Designing a minibinder against a bacterial protein-tyrosine-phosphatase

The binder covered a surface of a bacterial protein-tyrosine-phosphatase formed by loops and adjoining helices, where exposed nonpolar side chains lay among charged ones. All structures and binding changes described here came from a computational model, and none was measured.

Target sequence: MLFLCTGNYYRSRFAEAYFRHLASERGLEWDADSSGLRPDPRNLGNLSVHTALECRRLSIAVDARPARVTSASDFRAASHVVAVKESEHRPLMRELFPDWEARVEYWEVHDLDIATPERTLAHLRTEVERLVERLESDGTSTSHP

Starting binder, 82 residues: SSEAKRKFLKPVKMMQEAMNDPDYTFKHKLEAMQSAMALAKDVDEETYKAFEKVRDKAYAGEISSKKALKDAALKVVEDYLN

Co-folded model of the target and the binder:
Amino acid sequence: MLFLCTGNYYRSRFAEAYFRHLASERGLEWDADSSGLRPDPRNLGNLSVHTALECRRLSIAVDARPARVTSASDFRAASHVVAVKESEHRPLMRELFPDWEARVEYWEVHDLDIATPERTLAHLRTEVERLVERLESDGTSTSHP
Amino acid sequence: SSEAKRKFLKPVKMMQEAMNDPDYTFKHKLEAMQSAMALAKDVDEETYKAFEKVRDKAYAGEISSKKALKDAALKVVEDYLN
Repeated sequence: MLFLCTGNYYRSRFAEAYFRHLASERGLEWDADSSGLRPDPRNLGNLSVHTALECRRLSIAVDARPARVTSASDFRAASHVVAVKESEHRPLMRELFPDWEARVEYWEVHDLDIATPERTLAHLRTEVERLVERLESDGTSTSHP
Repeated sequence: SSEAKRKFLKPVKMMQEAMNDPDYTFKHKLEAMQSAMALAKDVDEETYKAFEKVRDKAYAGEISSKKALKDAALKVVEDYLN
């Protein structure tokens, strides 16, 4: 499972951490990772304070690693790819990875320019939970990476 | 608490640096302020609410320039320090 946002700082980092937690809790053999289509070196530190606080509130682990730039190999390695905001990320996918634009699942999870952290993180929780439930009900094979 | 205040000071300094840097976009300045705001909640409720008002004006388009955002955000910090 690969989660994408623009920065790999806030939304995709929470989606990765929460998906990994739920998949482990439910005994699903799914890995999780995340990367950014255009990380911004001006972001404060390695991880959004909003992601860190929410992970702490939920008692889930999160890696404070630097943001990572999305590469073409990320798509080849992933069984499933989610970009968290179609209106933001589909144009970037068309520009950077046109062969993969139509092969990504898109959500519409807003960033801090439009939505509060409480609303964005609640929306991410709902989308990740629905994704895990979908994988569970599909009887997802243990041969999935 | 003293730990909450210590954790708040670094985001405040980085927000001030972001507000003063002409190369930072309006979006980046607003994000930097919201990082400080998130930690203000455990430090001083009046400061948190003052940041919240600035954010809400920015979302409504009532604050739409880098200068207006800088002036409003830095005033919140000045009022806290006094």

The binder's second helix supplied much of the starting interface, meeting target Asp40, Val49 and the loop around Leu112. Each variant was made from the best design so far, called the parent, and compared with it.

1. H28Q and S35Q altered helix 2, where His28 had packed against and hydrogen-bonded to target Asp40, and Ser35 had grazed target Leu44, Val49 and His50. Predicted affinity diminished versus the parent. No reliable pose emerged, so a disturbed Asp40 contact was only a possible cause.

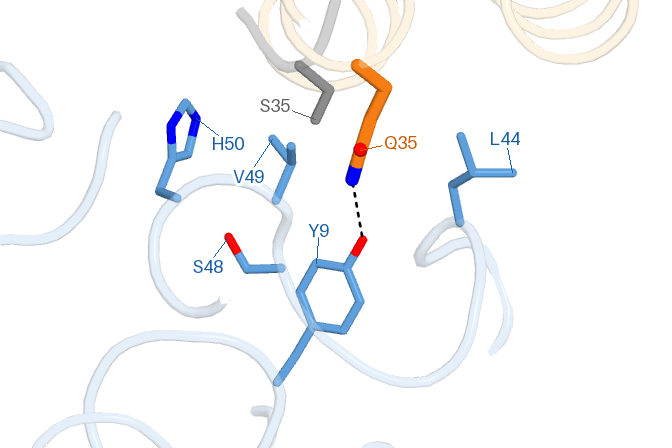
S35Q is shown with the old side chain gray, the new one orange, and target Tyr9, Leu44, Val49 and His50 blue. These views use one predicted model apiece and draw its polar contacts as dashes; the text goes by what most predictions agree on, which may be fewer bonds.

2. P11L replaced a helix 1 proline with no lasting target contact, and R55L a helix 3 arginine that had brushed target Thr116. The variant's affinity was estimated to be lower than the parent's. Its placement was uncertain, and the sparse original contacts did not explain the loss.

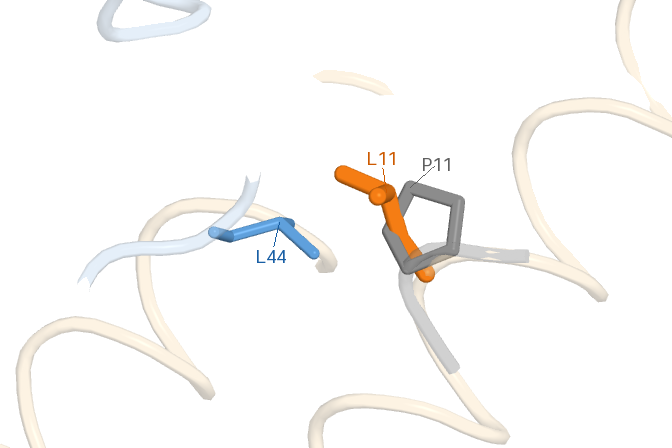
P11L is overlaid on the parent's pose beside target Leu44.

3. H28F and L39F put phenyl rings on helix 2, where His28 had bonded to target Asp40 and Leu39 had rested on target Val49. With both introduced, the complex was predicted to be weaker. No dependable geometry was found, but phenylalanine could not have supplied histidine's hydrogen bond.

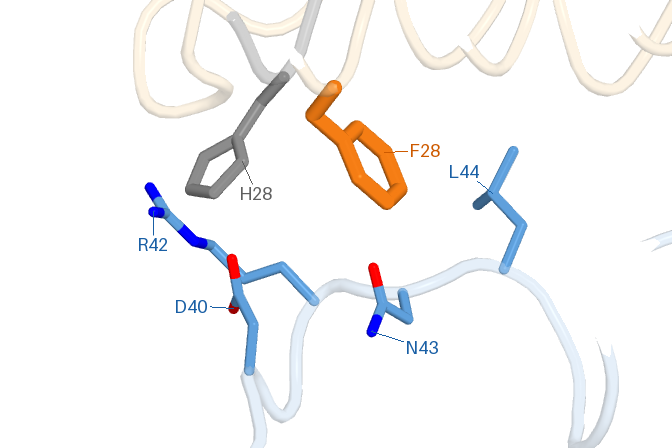
H28F is shown with target Asp40, Arg42, Asn43 and Leu44.

4. N20K, Y24F and S35Q came together. Asn20 in helix 1 had lacked a steady partner, loop residue Tyr24 had lain against target Arg42, and Ser35 had skimmed the target around Val49. Computed affinity fell relative to the parent. Without a trustworthy pose, the loss could not be traced to any one substitution.

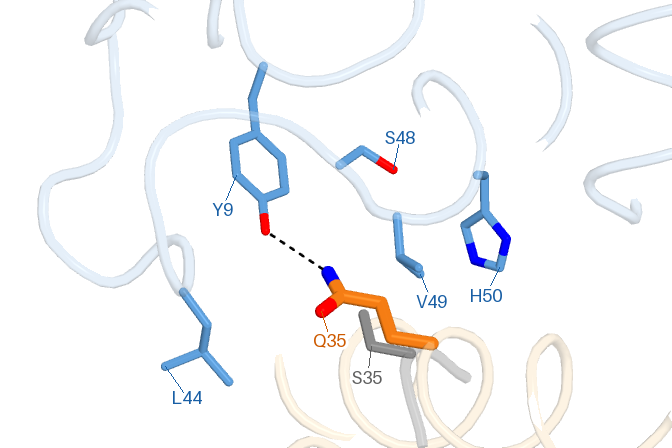
S35Q is shown among target Tyr9, Leu44, Ser48, Val49 and His50.

5. D23E, K27L and L39D changed three contacts: a backbone hydrogen bond between loop residue Asp23 and target Arg42, a salt bridge from Lys27 in helix 2 to target Asp111, and Leu39's packing against target Val49. Affinity was estimated to be below the parent's. The binding mode was unresolved, though removing a charge pair and setting a carboxylate beside valine were both plausible costs.

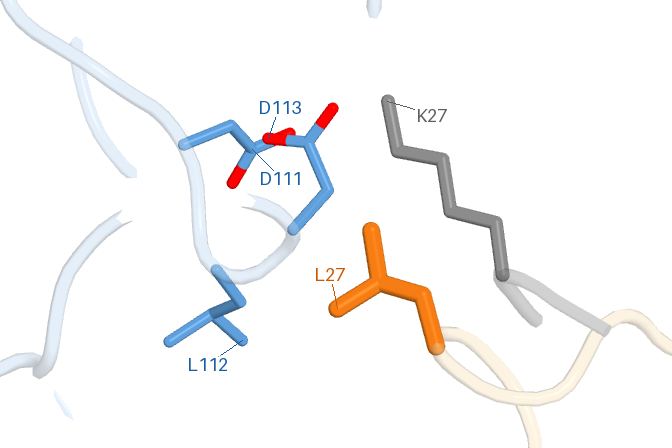
K27L is shown beside target Asp111, Leu112 and Asp113.

6. Y24K replaced the ring lying on target Arg42, and Q34R a helix 2 glutamine that had packed against target Leu112 and hydrogen-bonded to its backbone. When they were introduced, the modelled complex was weaker. It had no well-defined pose, but lysine may have been repelled by target Arg42.

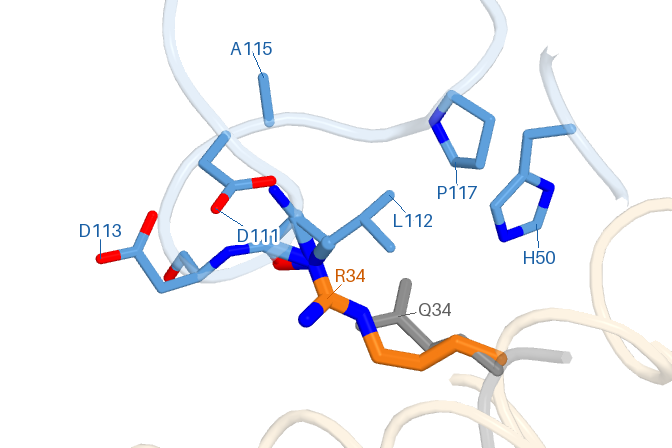
Q34R is shown with target His50, Leu112 and Pro117.

7. K27I and L39K changed the partners of target Asp111 and Val49, while Y48F changed a helix 3 tyrosine in glancing contact with target Glu118. Predicted affinity declined from the parent's. The binder could not be placed reliably; loss of the salt bridge and a charge facing valine were again reasonable suspects.

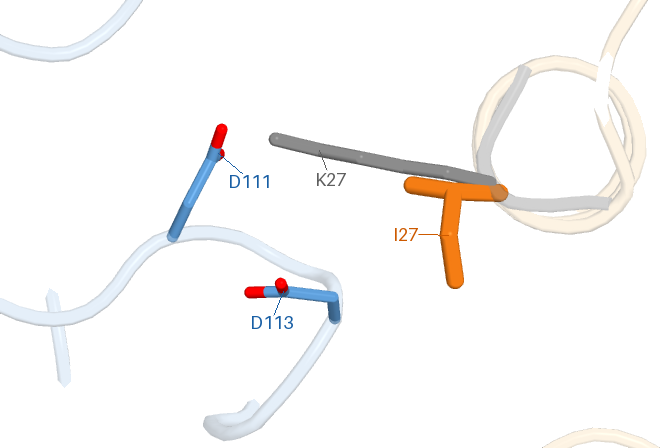
K27I is superimposed on the parent's pose near target Asp111 and Asp113.

8. Y24H exchanged the ring against target Arg42, and A38G removed a helix 2 methyl group that had lightly touched target Val49, His50 and Leu53. This variant's affinity was estimated to be lower than the parent's. Its contacts were uncertain, but histidine offered less packing surface, and glycine may have loosened the helix.

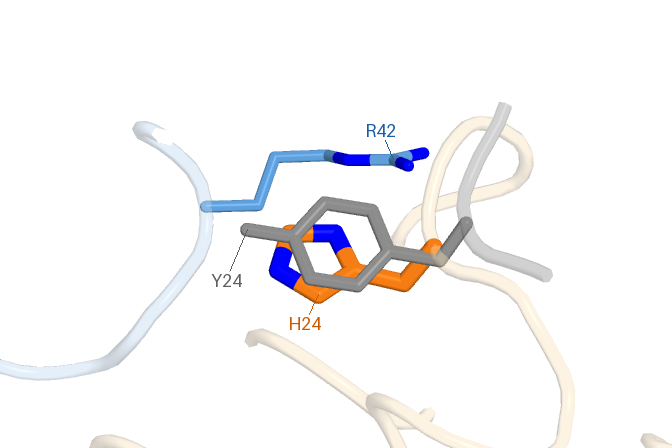
Y24H is shown beside target Arg42.

9. P11I, K27P and Q34F replaced a proline without a regular partner, the lysine paired with target Asp111, and the glutamine against target Leu112. With these introduced, the complex was expected to be weaker. No clear pose resulted. Proline at position 27 could not form the salt bridge and may also have distorted helix 2.

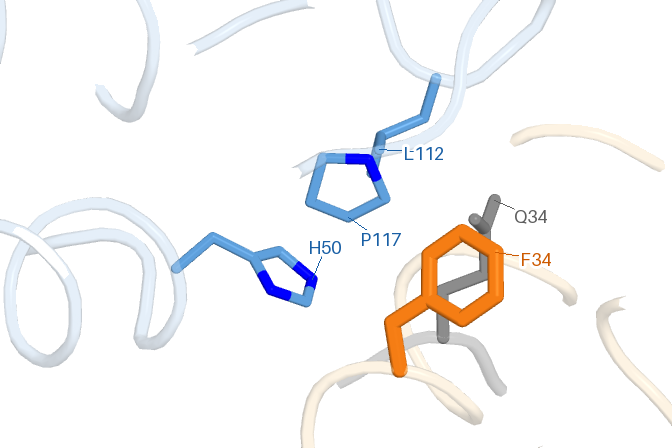
Q34F is shown with target His50, Leu112 and Pro117.

10. D23E lengthened the loop residue that had shared a backbone hydrogen bond with target Arg42, and Q34M replaced the amide bonded to the backbone of target Leu112. Predicted affinity improved greatly, and this variant became the parent. Glu23 formed a salt bridge with target Arg42, and Met34 packed against target Pro117. Binder His28, Ser35 and Leu39 also gained packing against target Arg42, Val49 and Leu53, respectively. Glutamate's longer reach and methionine's flexible, nonpolar fit to the proline ring probably outweighed the lost hydrogen bonds, although neither substitution was tested alone.

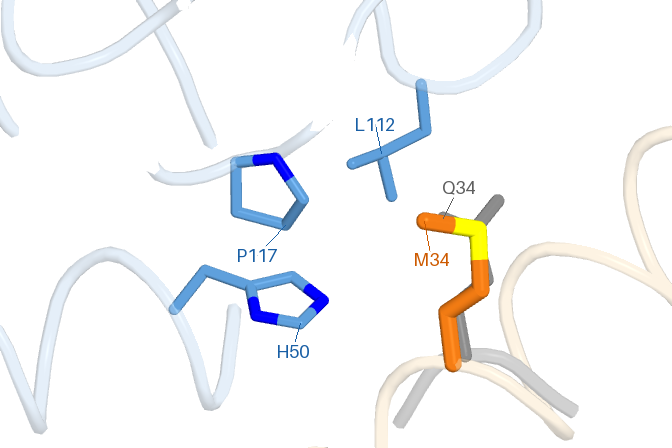
Q34M is shown with target His50, Leu112 and Pro117.

11. M14E, K27H and Y59L spanned all three helices. Met14 had rested on target Leu44, Lys27 had paired with target Asp111, and Tyr59 had hydrogen-bonded to the target backbone at Leu112 and Ala115. Affinity was estimated to be far lower than the parent's. The pose was indeterminate, but leucine lacked tyrosine's hydroxyl, mostly neutral histidine was a poor salt-bridge partner, and glutamate probably suited target Leu44 badly.

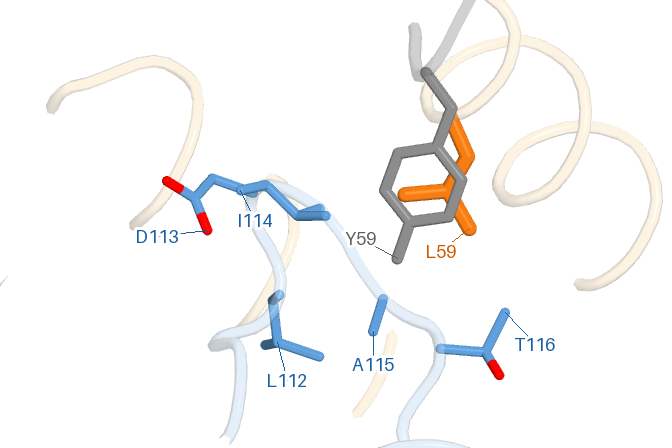
Y59L is shown beside the target loop from Leu112 to Thr116.

12. P11M and M14L altered helix 1, where Pro11 had made no persistent contact and Met14 had packed against target Leu44. When they were introduced, the complex was predicted to be much tighter, and both were carried forward. Met11 only grazed target Leu44 and Val49, and Leu14 only brushed target Leu44. Such light contacts did not explain so large a gain. Removing proline may have steadied the helix, though that had not been enough in variants 2 and 9.

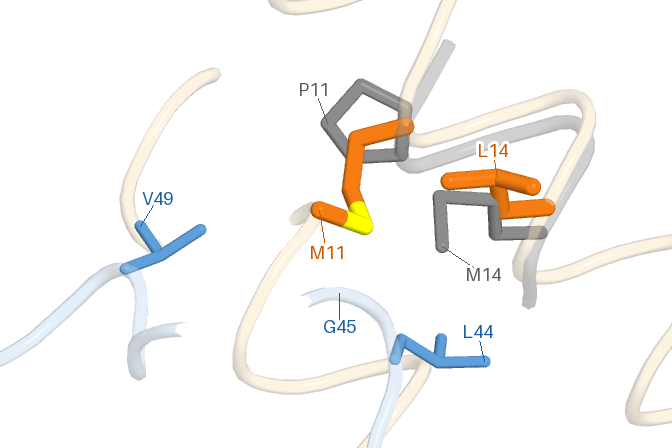
P11M and M14L are shown with target Leu44, Gly45 and Val49.

13. K27R, E31D and A32S all lay in helix 2. Lys27 had paired with target Asp111, Glu31 had packed against target Leu112 close to that same aspartate, and Ala32 had just reached target Leu44. Predicted affinity diminished versus the parent. Arg27 kept the salt bridge, Asp31 hydrogen-bonded to target His50, and both packed against target Leu112. Ser32 still skimmed target Leu44, while Tyr59 gained contact with target Thr116. These apparently favorable contacts did not account for the decline.

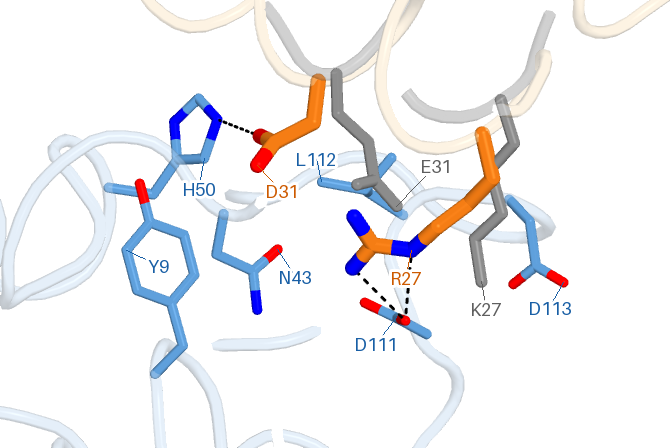
K27R and E31D are shown with target His50, Asp111, Leu112 and Asp113.

14. H28Q replaced the histidine against target Asp40 and Arg42, and Y59R the helix 3 tyrosine bonded to the backbone of target Leu112 and Ala115. The variant's affinity was estimated to be far below the parent's. The binder adopted a different pose, with Gln28 hydrogen-bonded to the backbone of target Leu47 and resting on target Val49, while Arg59 found no stable partner. The two original residues may together have held the binder in register.

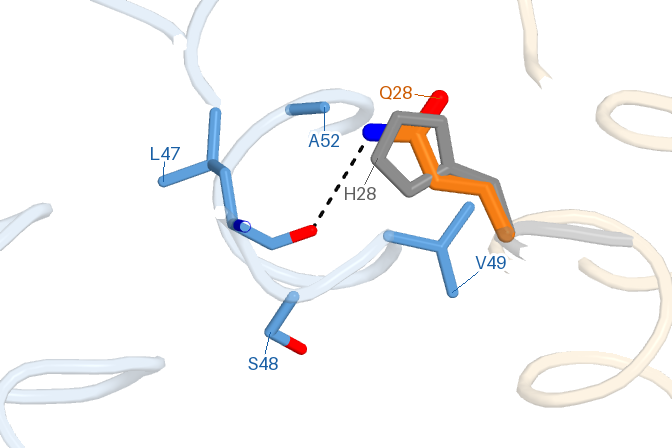
H28Q is shown near target Leu47 and Val49, with the parent binder overlaid on the variant's pose.

15. Y24R, K27H and A32I changed the tyrosine now lying on target Arg42 and Leu44, the lysine paired with target Asp111, and the alanine at the edge of target Leu44. With them introduced, the modelled complex was much weaker. No convincing pose remained. Repulsion between arginines, loss of the salt bridge and crowding by isoleucine were all possible contributors.

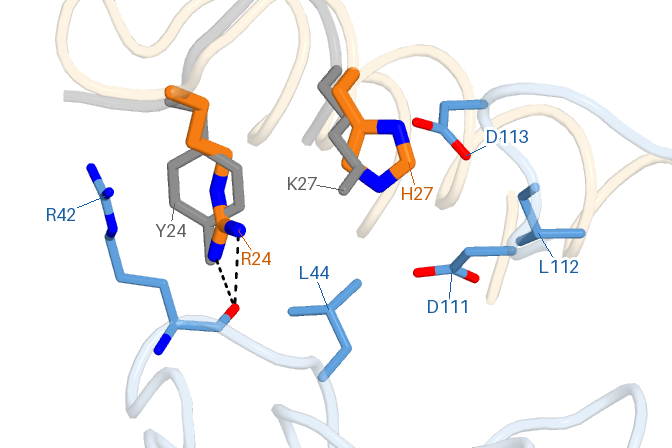
Y24R and K27H are shown with target Arg42, Leu44 and Asp111.

16. Y24F, S35Q and M37Q were combined. Tyr24 had lain on target Arg42 and Leu44, Ser35 had packed against target Val49, and Met37 in helix 2 had made no consistent contact. Predicted affinity improved over the parent, and all three were kept. Phe24 preserved the ring's packing, and Gln37 found no steady partner. Gln35 hydrogen-bonded to target Tyr9 and the backbone of target Val49, and packed against target Val49 and His50. Its longer reach offered a plausible explanation, though its effect was not isolated. S35Q had lost in variant 1, and alongside Y24F in variant 4, suggesting that the accompanying substitutions or the parent mattered.

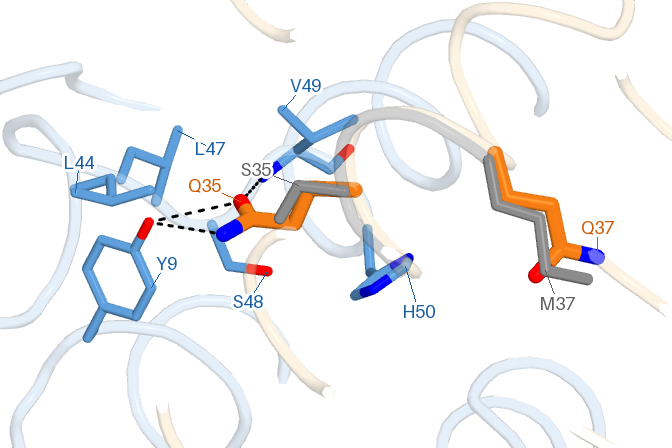
S35Q and M37Q are shown with target Tyr9, Leu44, Val49 and His50.

Variant 16 was the best design overall and was predicted to bind far more tightly than the start. It carried P11M, M14L, D23E, Y24F, Q34M, S35Q and M37Q. Its interface also included salt bridges from two unchanged binder residues, Asp42 and Arg55, to target Arg56 and Glu118, respectively.

Final binder: SSEAKRKFLKMVKLMQEAMNDPEFTFKHKLEAMMQAQALAKDVDEETYKAFEKVRDKAYAGEISSKKALKDAALKVVEDYLN

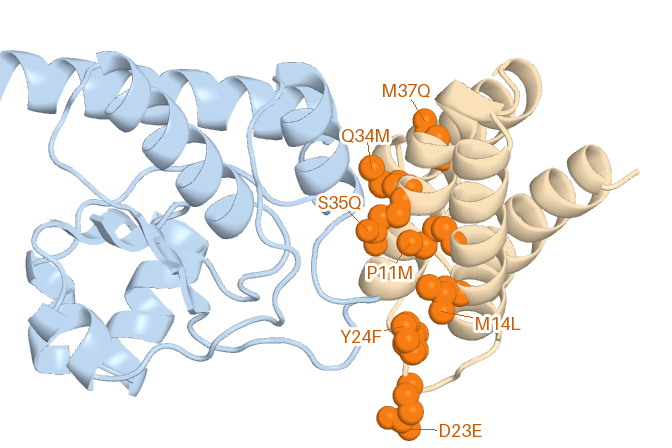
The final complex is shown with the target pale blue, the binder pale orange, and side chains that differ from the start as orange spheres.

Against the target's charged loops, the predictions favored a binder with glutamate at 23 to pair with Arg42, a phenyl ring at 24 to cover Arg42 and Leu44, lysine at 27 for Asp111, and histidine at 28 for Asp40. They favored flexible or aliphatic nonpolar side chains elsewhere, with Met34 on target Pro117 and Leu39 on target Val49 and Leu53. Long hydrogen-bonding side chains completed the interface, Gln35 reaching target Tyr9 and the Val49 backbone, and Tyr59 the backbone of target Leu112 and Ala115. Binder Met11 and Leu14 were favored as a pair, for reasons their contacts left unclear.

The predictions disfavored variants that replaced binder Lys27, His28 or Tyr59, put a positive charge at 24, placed charges at 14 or 39 opposite nonpolar target residues, or introduced proline or glycine into helix 2. Every variant carried several substitutions, so these preferences were firmer for the combinations than for any single residue.